User: What is the target, and where does the binder sit?

Expert: The target is a PIN domain-containing protein. The site spans two helical regions and nearby loops and strands. All structures and outcomes here are computed, not measured.

User: The target sequence is: MNYLLDTHTFLWFLEGNENLSDDARFAIENPNNISFISIASIWEIAIKLNLGKLRLDIKLEELKSEILKNGFEILPLDFEHVIGLSNLEAIHKDPFDRIIISQAICEKCIIISRDSNFNLYKNVNLLW

The starting design, a 63-residue minibinder, is: MPELSPELERLLDEYIRLRREGDDPYGRDARYIFRRIVDEFVRQGYDEEDASRLAKERLAARQ

Folding the sequences together gives this model.
Amino acid sequence: MNYLLDTHTFLWFLEGNENLSDDARFAIENPNNISFISIASIWEIAIKLNLGKLRLDIKLEELKSEILKNGFEILPLDFEHVIGLSNLEAIHKDPFDRIIISQAICEKCIIISRDSNFNLYKNVNLLW
Amino acid sequence: MPELSPELERLLDEYIRLRREGDDPYGRDARYIFRRIVDEFVRQGYDEEDASRLAKERLAARQ
Repeated sequence: MNYLLDTHTFLWFLEGNENLSDDARFAIENPNNISFISIASIWEIAIKLNLGKLRLDIKLEELKSEILKNGFEILPLDFEHVIGLSNLEAIHKDPFDRIIISQAICEKCIIISRDSNFNLYKNVNLLW
Repeated sequence: MPELSPELERLLDEYIRLRREGDDPYGRDARYIFRRIVDEFVRQGYDEEDASRLAKERLAARQ
């Protein structure tokens, strides 16, 4: 199975946070699965760190190593993902959420997120 | 070909046992063991991306 974590799910996994559901955790921990972190999530994290709205125990420049060493793959932004926004329902307003949803549709990934509003999109599969 | 030292063999087996039978609320123990597996492959000279993929491949083979 191919999964794409939203930004909150990724951060909760890194900190071992109890907000991470058992089903999400088991899916991420299963070595047969591939779990992606979008470059858009990294961009959102960088913005929030700069604004003082997020605190990490590691430096931003260490984040790539943390992603890879935890068994995640980084999903780059492709032109197709941006084009997919033109057909995306106007449910979410956050541009980071919107591009992550488009990426999941394009790459046929299941989104791992607590945000049940992801279920409102026609072509999105959600795990939580 | 990467070497499977006795320590690495124990870590791989411990991860699989923990997934099957462990009391690991929030997944903190599994995450720690996975990191140790990756770190061992990095110590053998693999870059982080290859080390992580190799760790997952070895775990999948044991499942």

Each change I name is in the binder, and the residues it touches are the target's. Compare each variant with the incumbent, the best design so far.

Glu48, in the binder's third helix, hydrogen-bonds to Ser65, packs against Leu68 and forms a salt bridge with Lys69. Does Glu48→Asn improve complementarity?

Expert: No, predicted binding is far worse, and no reliable complex emerges. Asparagine is shorter and neutral, so it probably cannot maintain that network.

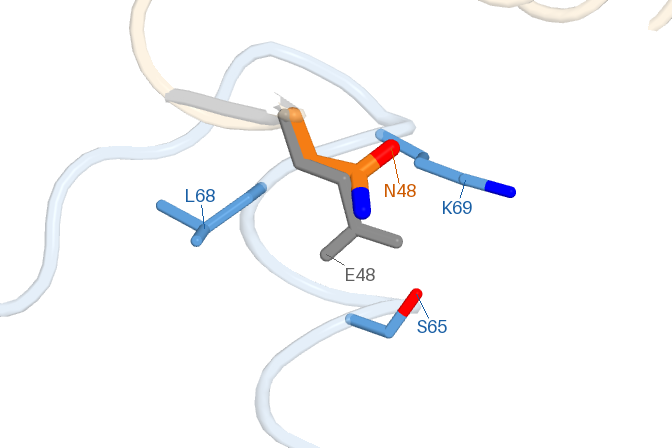
Glu48→Asn beside target Ser65, Leu68 and Lys69, with the old side chain gray, the new one orange and the target blue. These views use one predicted model apiece and draw its polar contacts as dashes; the text goes by what most predictions agree on, which may be fewer bonds.

User: Asp24, in the second helix, hydrogen-bonds through its backbone to Arg25 and lies near the like-charged Glu29. Lys56, in the third, touches Pro31 and bonds to Asn33's backbone. Do Asp24→Gln and Lys56→His tighten or loosen the modelled complex?

Expert: They loosen it greatly, leaving its arrangement uncertain. Histidine may lack lysine's reach, but neither change can be singled out.

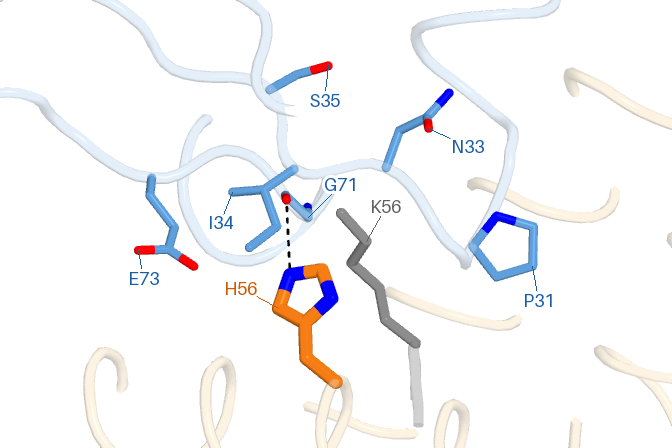
Lys56→His near target Pro31 and Asn33.

User: Arg19, in the first helix, bonds to Phe26's backbone, packs against Asn30 and pairs with Glu29. Asp39, in the second, pairs with Lys69. Estimate the effect of Arg19→Asn with Asp39→Glu.

Expert: They likely impair binding. Asn19 only grazes Glu29, and Glu39 makes no lasting contact. Losing both salt bridges is a plausible cause.

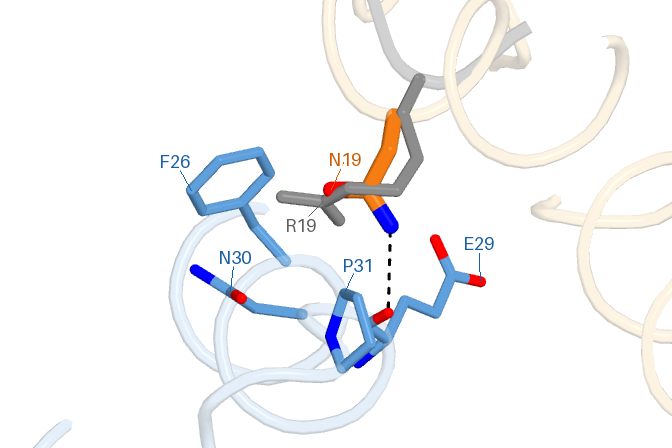
Arg19→Asn near target Phe26, Glu29 and Asn30.

User: Gly27, in the second helix, just brushes Arg25 and Glu29. Is Gly27→Asn worth synthesizing for tighter binding?

Expert: No, it is predicted to bind worse. Asn27 gains a hydrogen bond to Glu29, but binder Asp24 and Arg28 lose theirs to target Arg25 and Gly16. A side chain here may displace its neighbors.

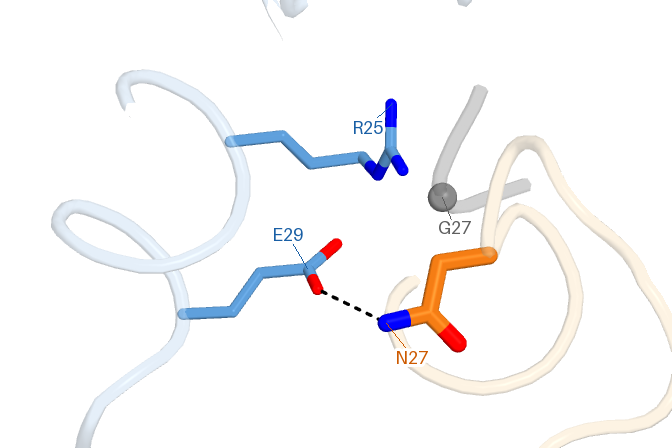
Gly27→Asn near target Arg25 and Glu29.

User: Arg19 still contacts Phe26, Glu29 and Asn30, while Ala30, in the second helix, hardly reaches Glu29. What happens with Arg19→Tyr and Ala30→Leu?

Expert: Predicted binding increases, and this becomes the incumbent. Tyr19 gives up the salt bridge but keeps the backbone bond and packs against all three residues. Leu30 rests against Glu29. Broader packing probably outweighs the lost charge pair, though the credit cannot be divided.

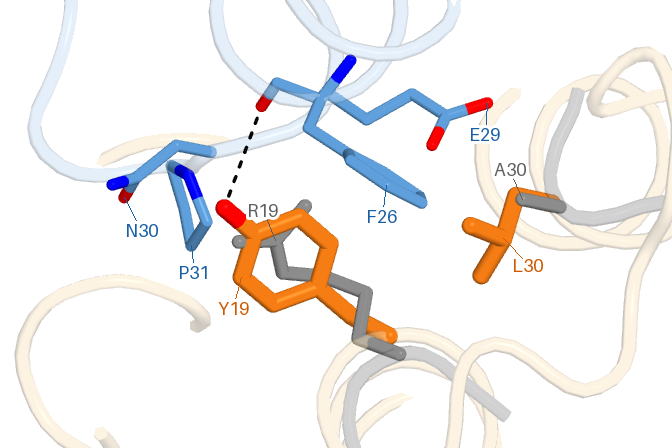
Arg19→Tyr and Ala30→Leu near target Phe26, Glu29 and Asn30.

User: Arg31, in the second helix, lies against Phe13 and Leu14 and bonds to Leu14's backbone and Asn70. Leu59, in the third, touches Pro31. Does binding get worse or better with Arg31→Gln and Leu59→Ile?

Expert: Much worse in the prediction, with no dependable placement of the binder. Glutamine may be too short to bridge the two target regions, and isoleucine's branching could also disturb the helix.

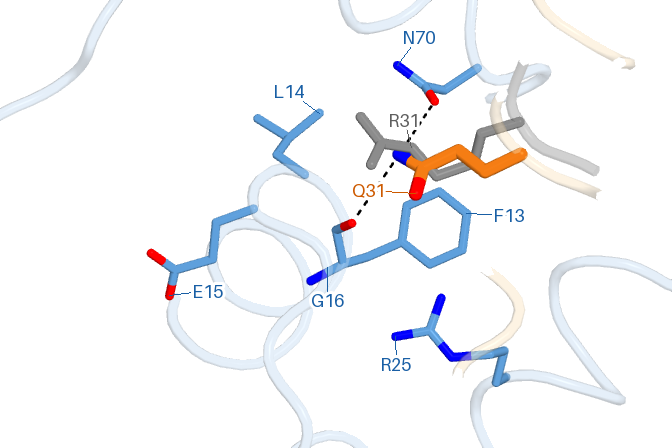
Arg31→Gln near target Phe13, Leu14 and Asn70.

User: In the third helix, Glu49 touches Leu68 and Ala60 touches Pro31. Do Glu49→Phe and Ala60→Phe improve the fit?

Expert: No, computed binding worsens sharply. Phe49 scarcely meets Leu68, Phe60 lies on Asn32 instead, and binder Lys56 loses its packing with Pro31. One or both rings may be too bulky.

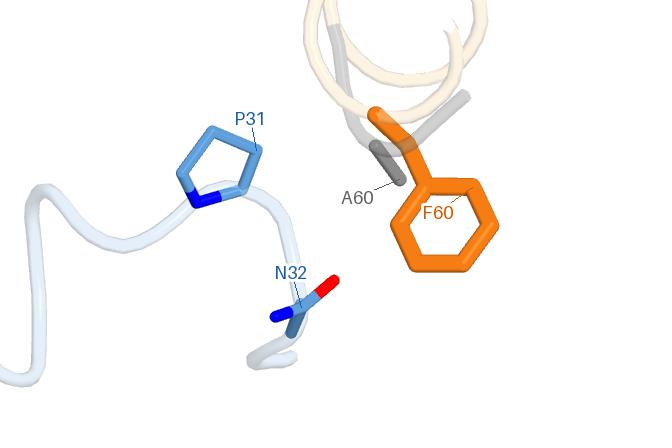
Ala60→Phe near target Pro31 and Asn32.

User: Pro25, in the second helix, has no persistent contact, and Glu49 rests on Leu68. Do Pro25→Lys and Glu49→Leu tighten or loosen the modelled complex?

Expert: They tighten it, and both enter the incumbent. Lys25 also makes no lasting contact, while Leu49 packs against Leu68 and Glu73. Leucine plausibly suits that surface better than an acid near Glu73, although Lys25 could help indirectly.

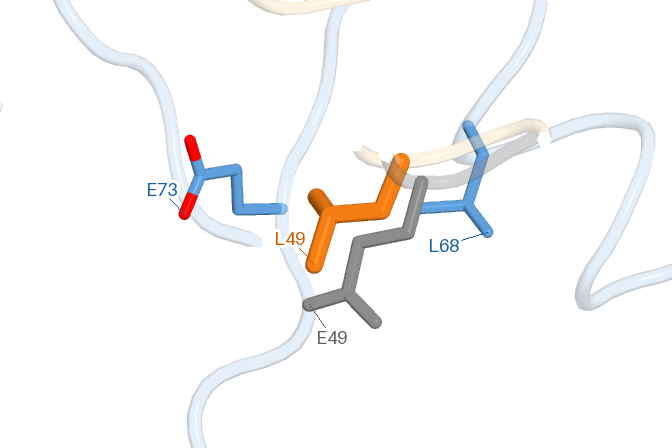
Glu49→Leu near target Leu68 and Glu73.

User: Arg35, in the second helix, pairs with Glu66 and touches Lys69. In the incumbent, third-helix Arg53 pairs with Glu73. Estimate the effect of Arg35→Phe with Arg53→Ala.

Expert: They likely impair binding severely. Phe35 retains only packing against Lys69, Ala53 loses contact, and binder Leu49 parts from Glu73. Leaving two target acids unpaired is the probable cost.

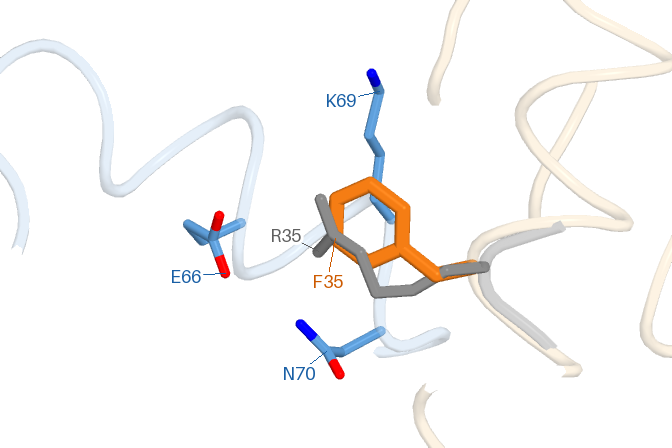
Arg35→Phe near target Glu66 and Lys69.

User: Ile16, in the first helix, grazes Pro31, and Glu48 engages Ser65, Leu68 and Lys69. Is Ile16→Gln with Glu48→Met worth making?

Expert: No, weaker binding is expected. Gln16 has no steady contact. Met48 packs against Leu68 and Lys69 but loses the hydrogen bond and salt bridge. Together with the asparagine variant, this suggests position 48 needs its carboxylate.

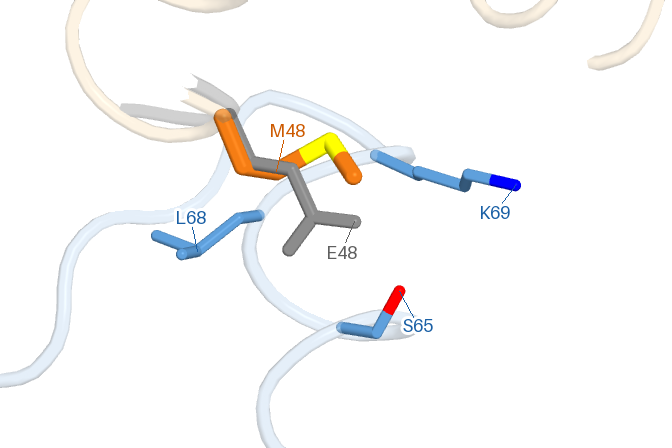
Glu48→Met near target Ser65, Leu68 and Lys69.

User: Leu49 packs against Leu68 and Glu73, and Lys56 contacts Pro31 and Asn33. What happens with Leu49→Lys and Lys56→Ala?

Expert: Predicted binding falls steeply, and no convincing complex forms. Alanine cannot supply lysine's hydrogen bond, and a charge at 49 may suit Leu68 poorly. Either could be responsible.

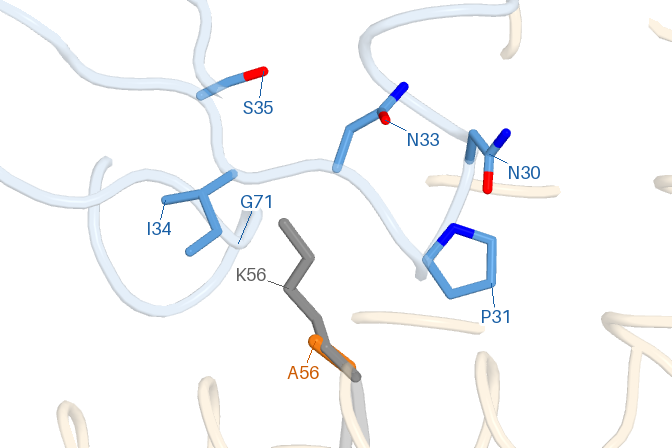
Lys56→Ala near target Pro31 and Asn33.

User: Gly27 lightly touches Arg25 and Glu29. Phe34, also in the second helix, covers Lys69, Asn70 and Gly71. Is binding worse or better with Gly27→Ala and Phe34→Thr?

Expert: Most likely far worse, as the model finds no trustworthy binding mode. Threonine probably cannot replace the ring's broad surface, and alanine may crowd position 27.

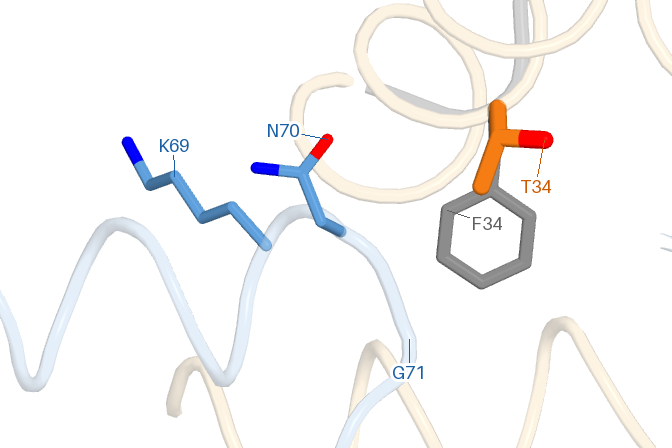
Phe34→Thr near target Lys69, Asn70 and Gly71.

User: Asp39 forms a salt bridge with Lys69. Does Asp39→Glu alone improve complementarity?

Expert: No, predicted binding is about unchanged, so Asp39 stays. Glu39 only brushes Lys69, suggesting this bridge is dispensable. That points to Arg19→Asn as the costlier half of the earlier pair, though the background differs.

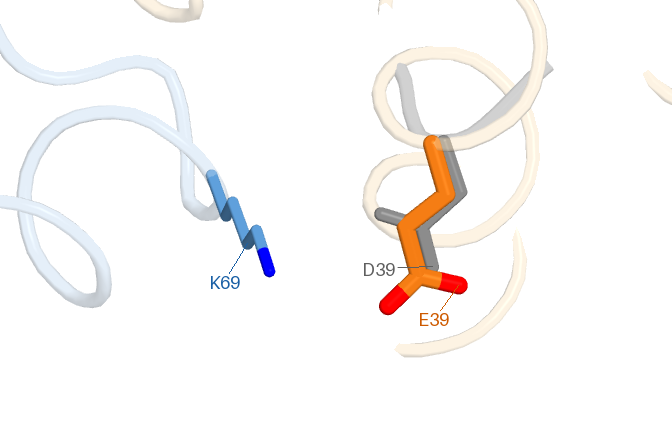
Asp39→Glu near target Lys69.

User: Arg53 pairs with Glu73. Does Arg53→Ser tighten or loosen the modelled complex?

Expert: It loosens it. Ser53 makes no lasting contact, and binder Leu49 again leaves Glu73. The long, positive side chain seems to secure this edge.

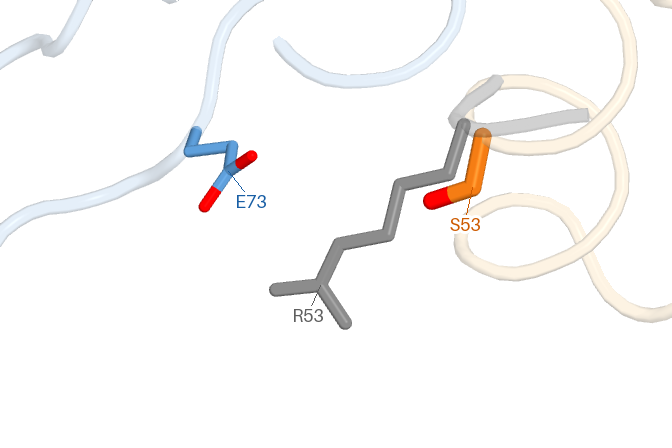
Arg53→Ser near target Glu73.

User: Asp24 has its backbone bond to Arg25 and sits near Glu29. Estimate the effect of Asp24→Pro.

Expert: It likely improves binding, and it joins the incumbent. Pro24 packs against target Asp22 and Phe26, although the Arg25 bond goes and binder Tyr26 loses target Glu18. A compact nonpolar ring probably suits this acid-flanked aromatic patch better than a negative charge.

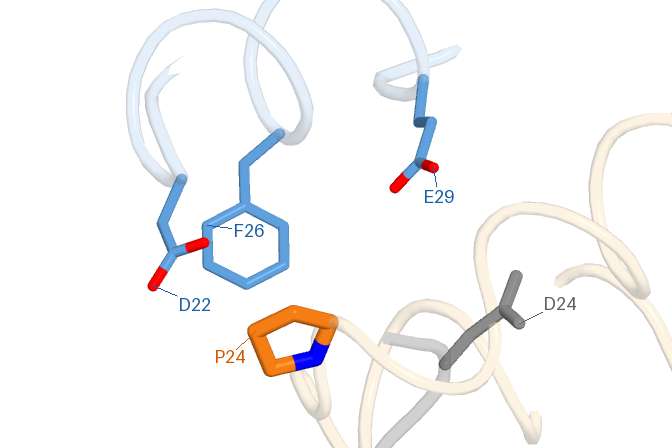
Asp24→Pro near target Asp22, Phe26 and Glu29.

User: Gln63, at the binder's tail, touches Pro31 and bonds to Asn32. Is Gln63→Leu worth synthesizing?

Expert: Probably not, since predicted binding looks unchanged, and Gln63 stays. Leu63 keeps the Pro31 packing but drops the Asn32 bond, and binder Tyr19 loses its bond to target Phe26. The contacts do not explain why this costs so little.

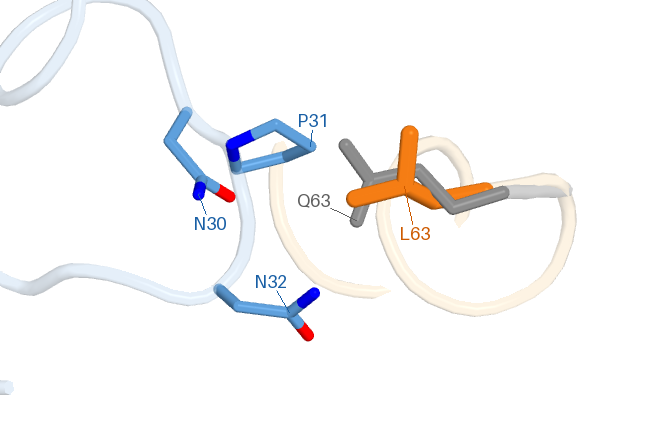
Gln63→Leu near target Pro31 and Asn32.

User: Which design is best overall?

Expert: The incumbent carrying Arg19→Tyr, Asp24→Pro, Pro25→Lys, Ala30→Leu and Glu49→Leu. It is predicted to bind far better than the start, with a confidently modelled interface.

Its sequence is: MPELSPELERLLDEYIRLYREGDPKYGRDLRYIFRRIVDEFVRQGYDELDASRLAKERLAARQ

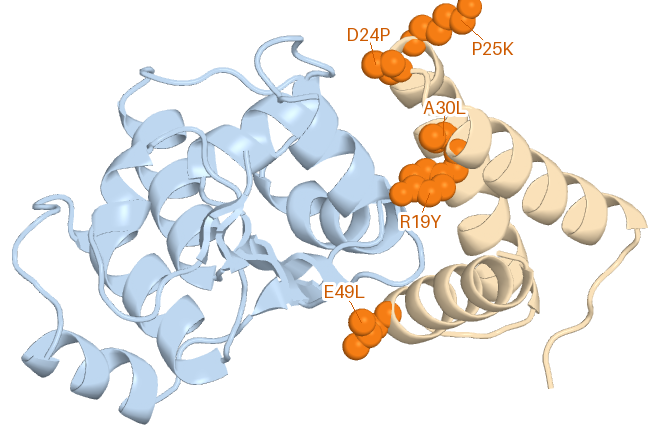
The final complex, with the target pale blue, the binder pale orange and side chains that differ from the start as orange spheres.

User: What does this target want from a binder?

Expert: The predictions favor packing around target Phe26 and Glu29, supplied by binder Tyr19, Pro24 and Leu30. Along the other side, they favor binder Glu48 for target Ser65 and Lys69, Leu49 for Leu68, and Arg53 for Glu73.

They also support keeping the binder's long, positive Arg31, Arg35 and Lys56 and its aromatic Phe34, though these were changed only in pairs. Binder positions 39 and 63 appear more tolerant.

The predictions argue against adding a side chain at binder position 27, shortening 19 or 53, removing the acid at 48, or placing large rings at both 49 and 60.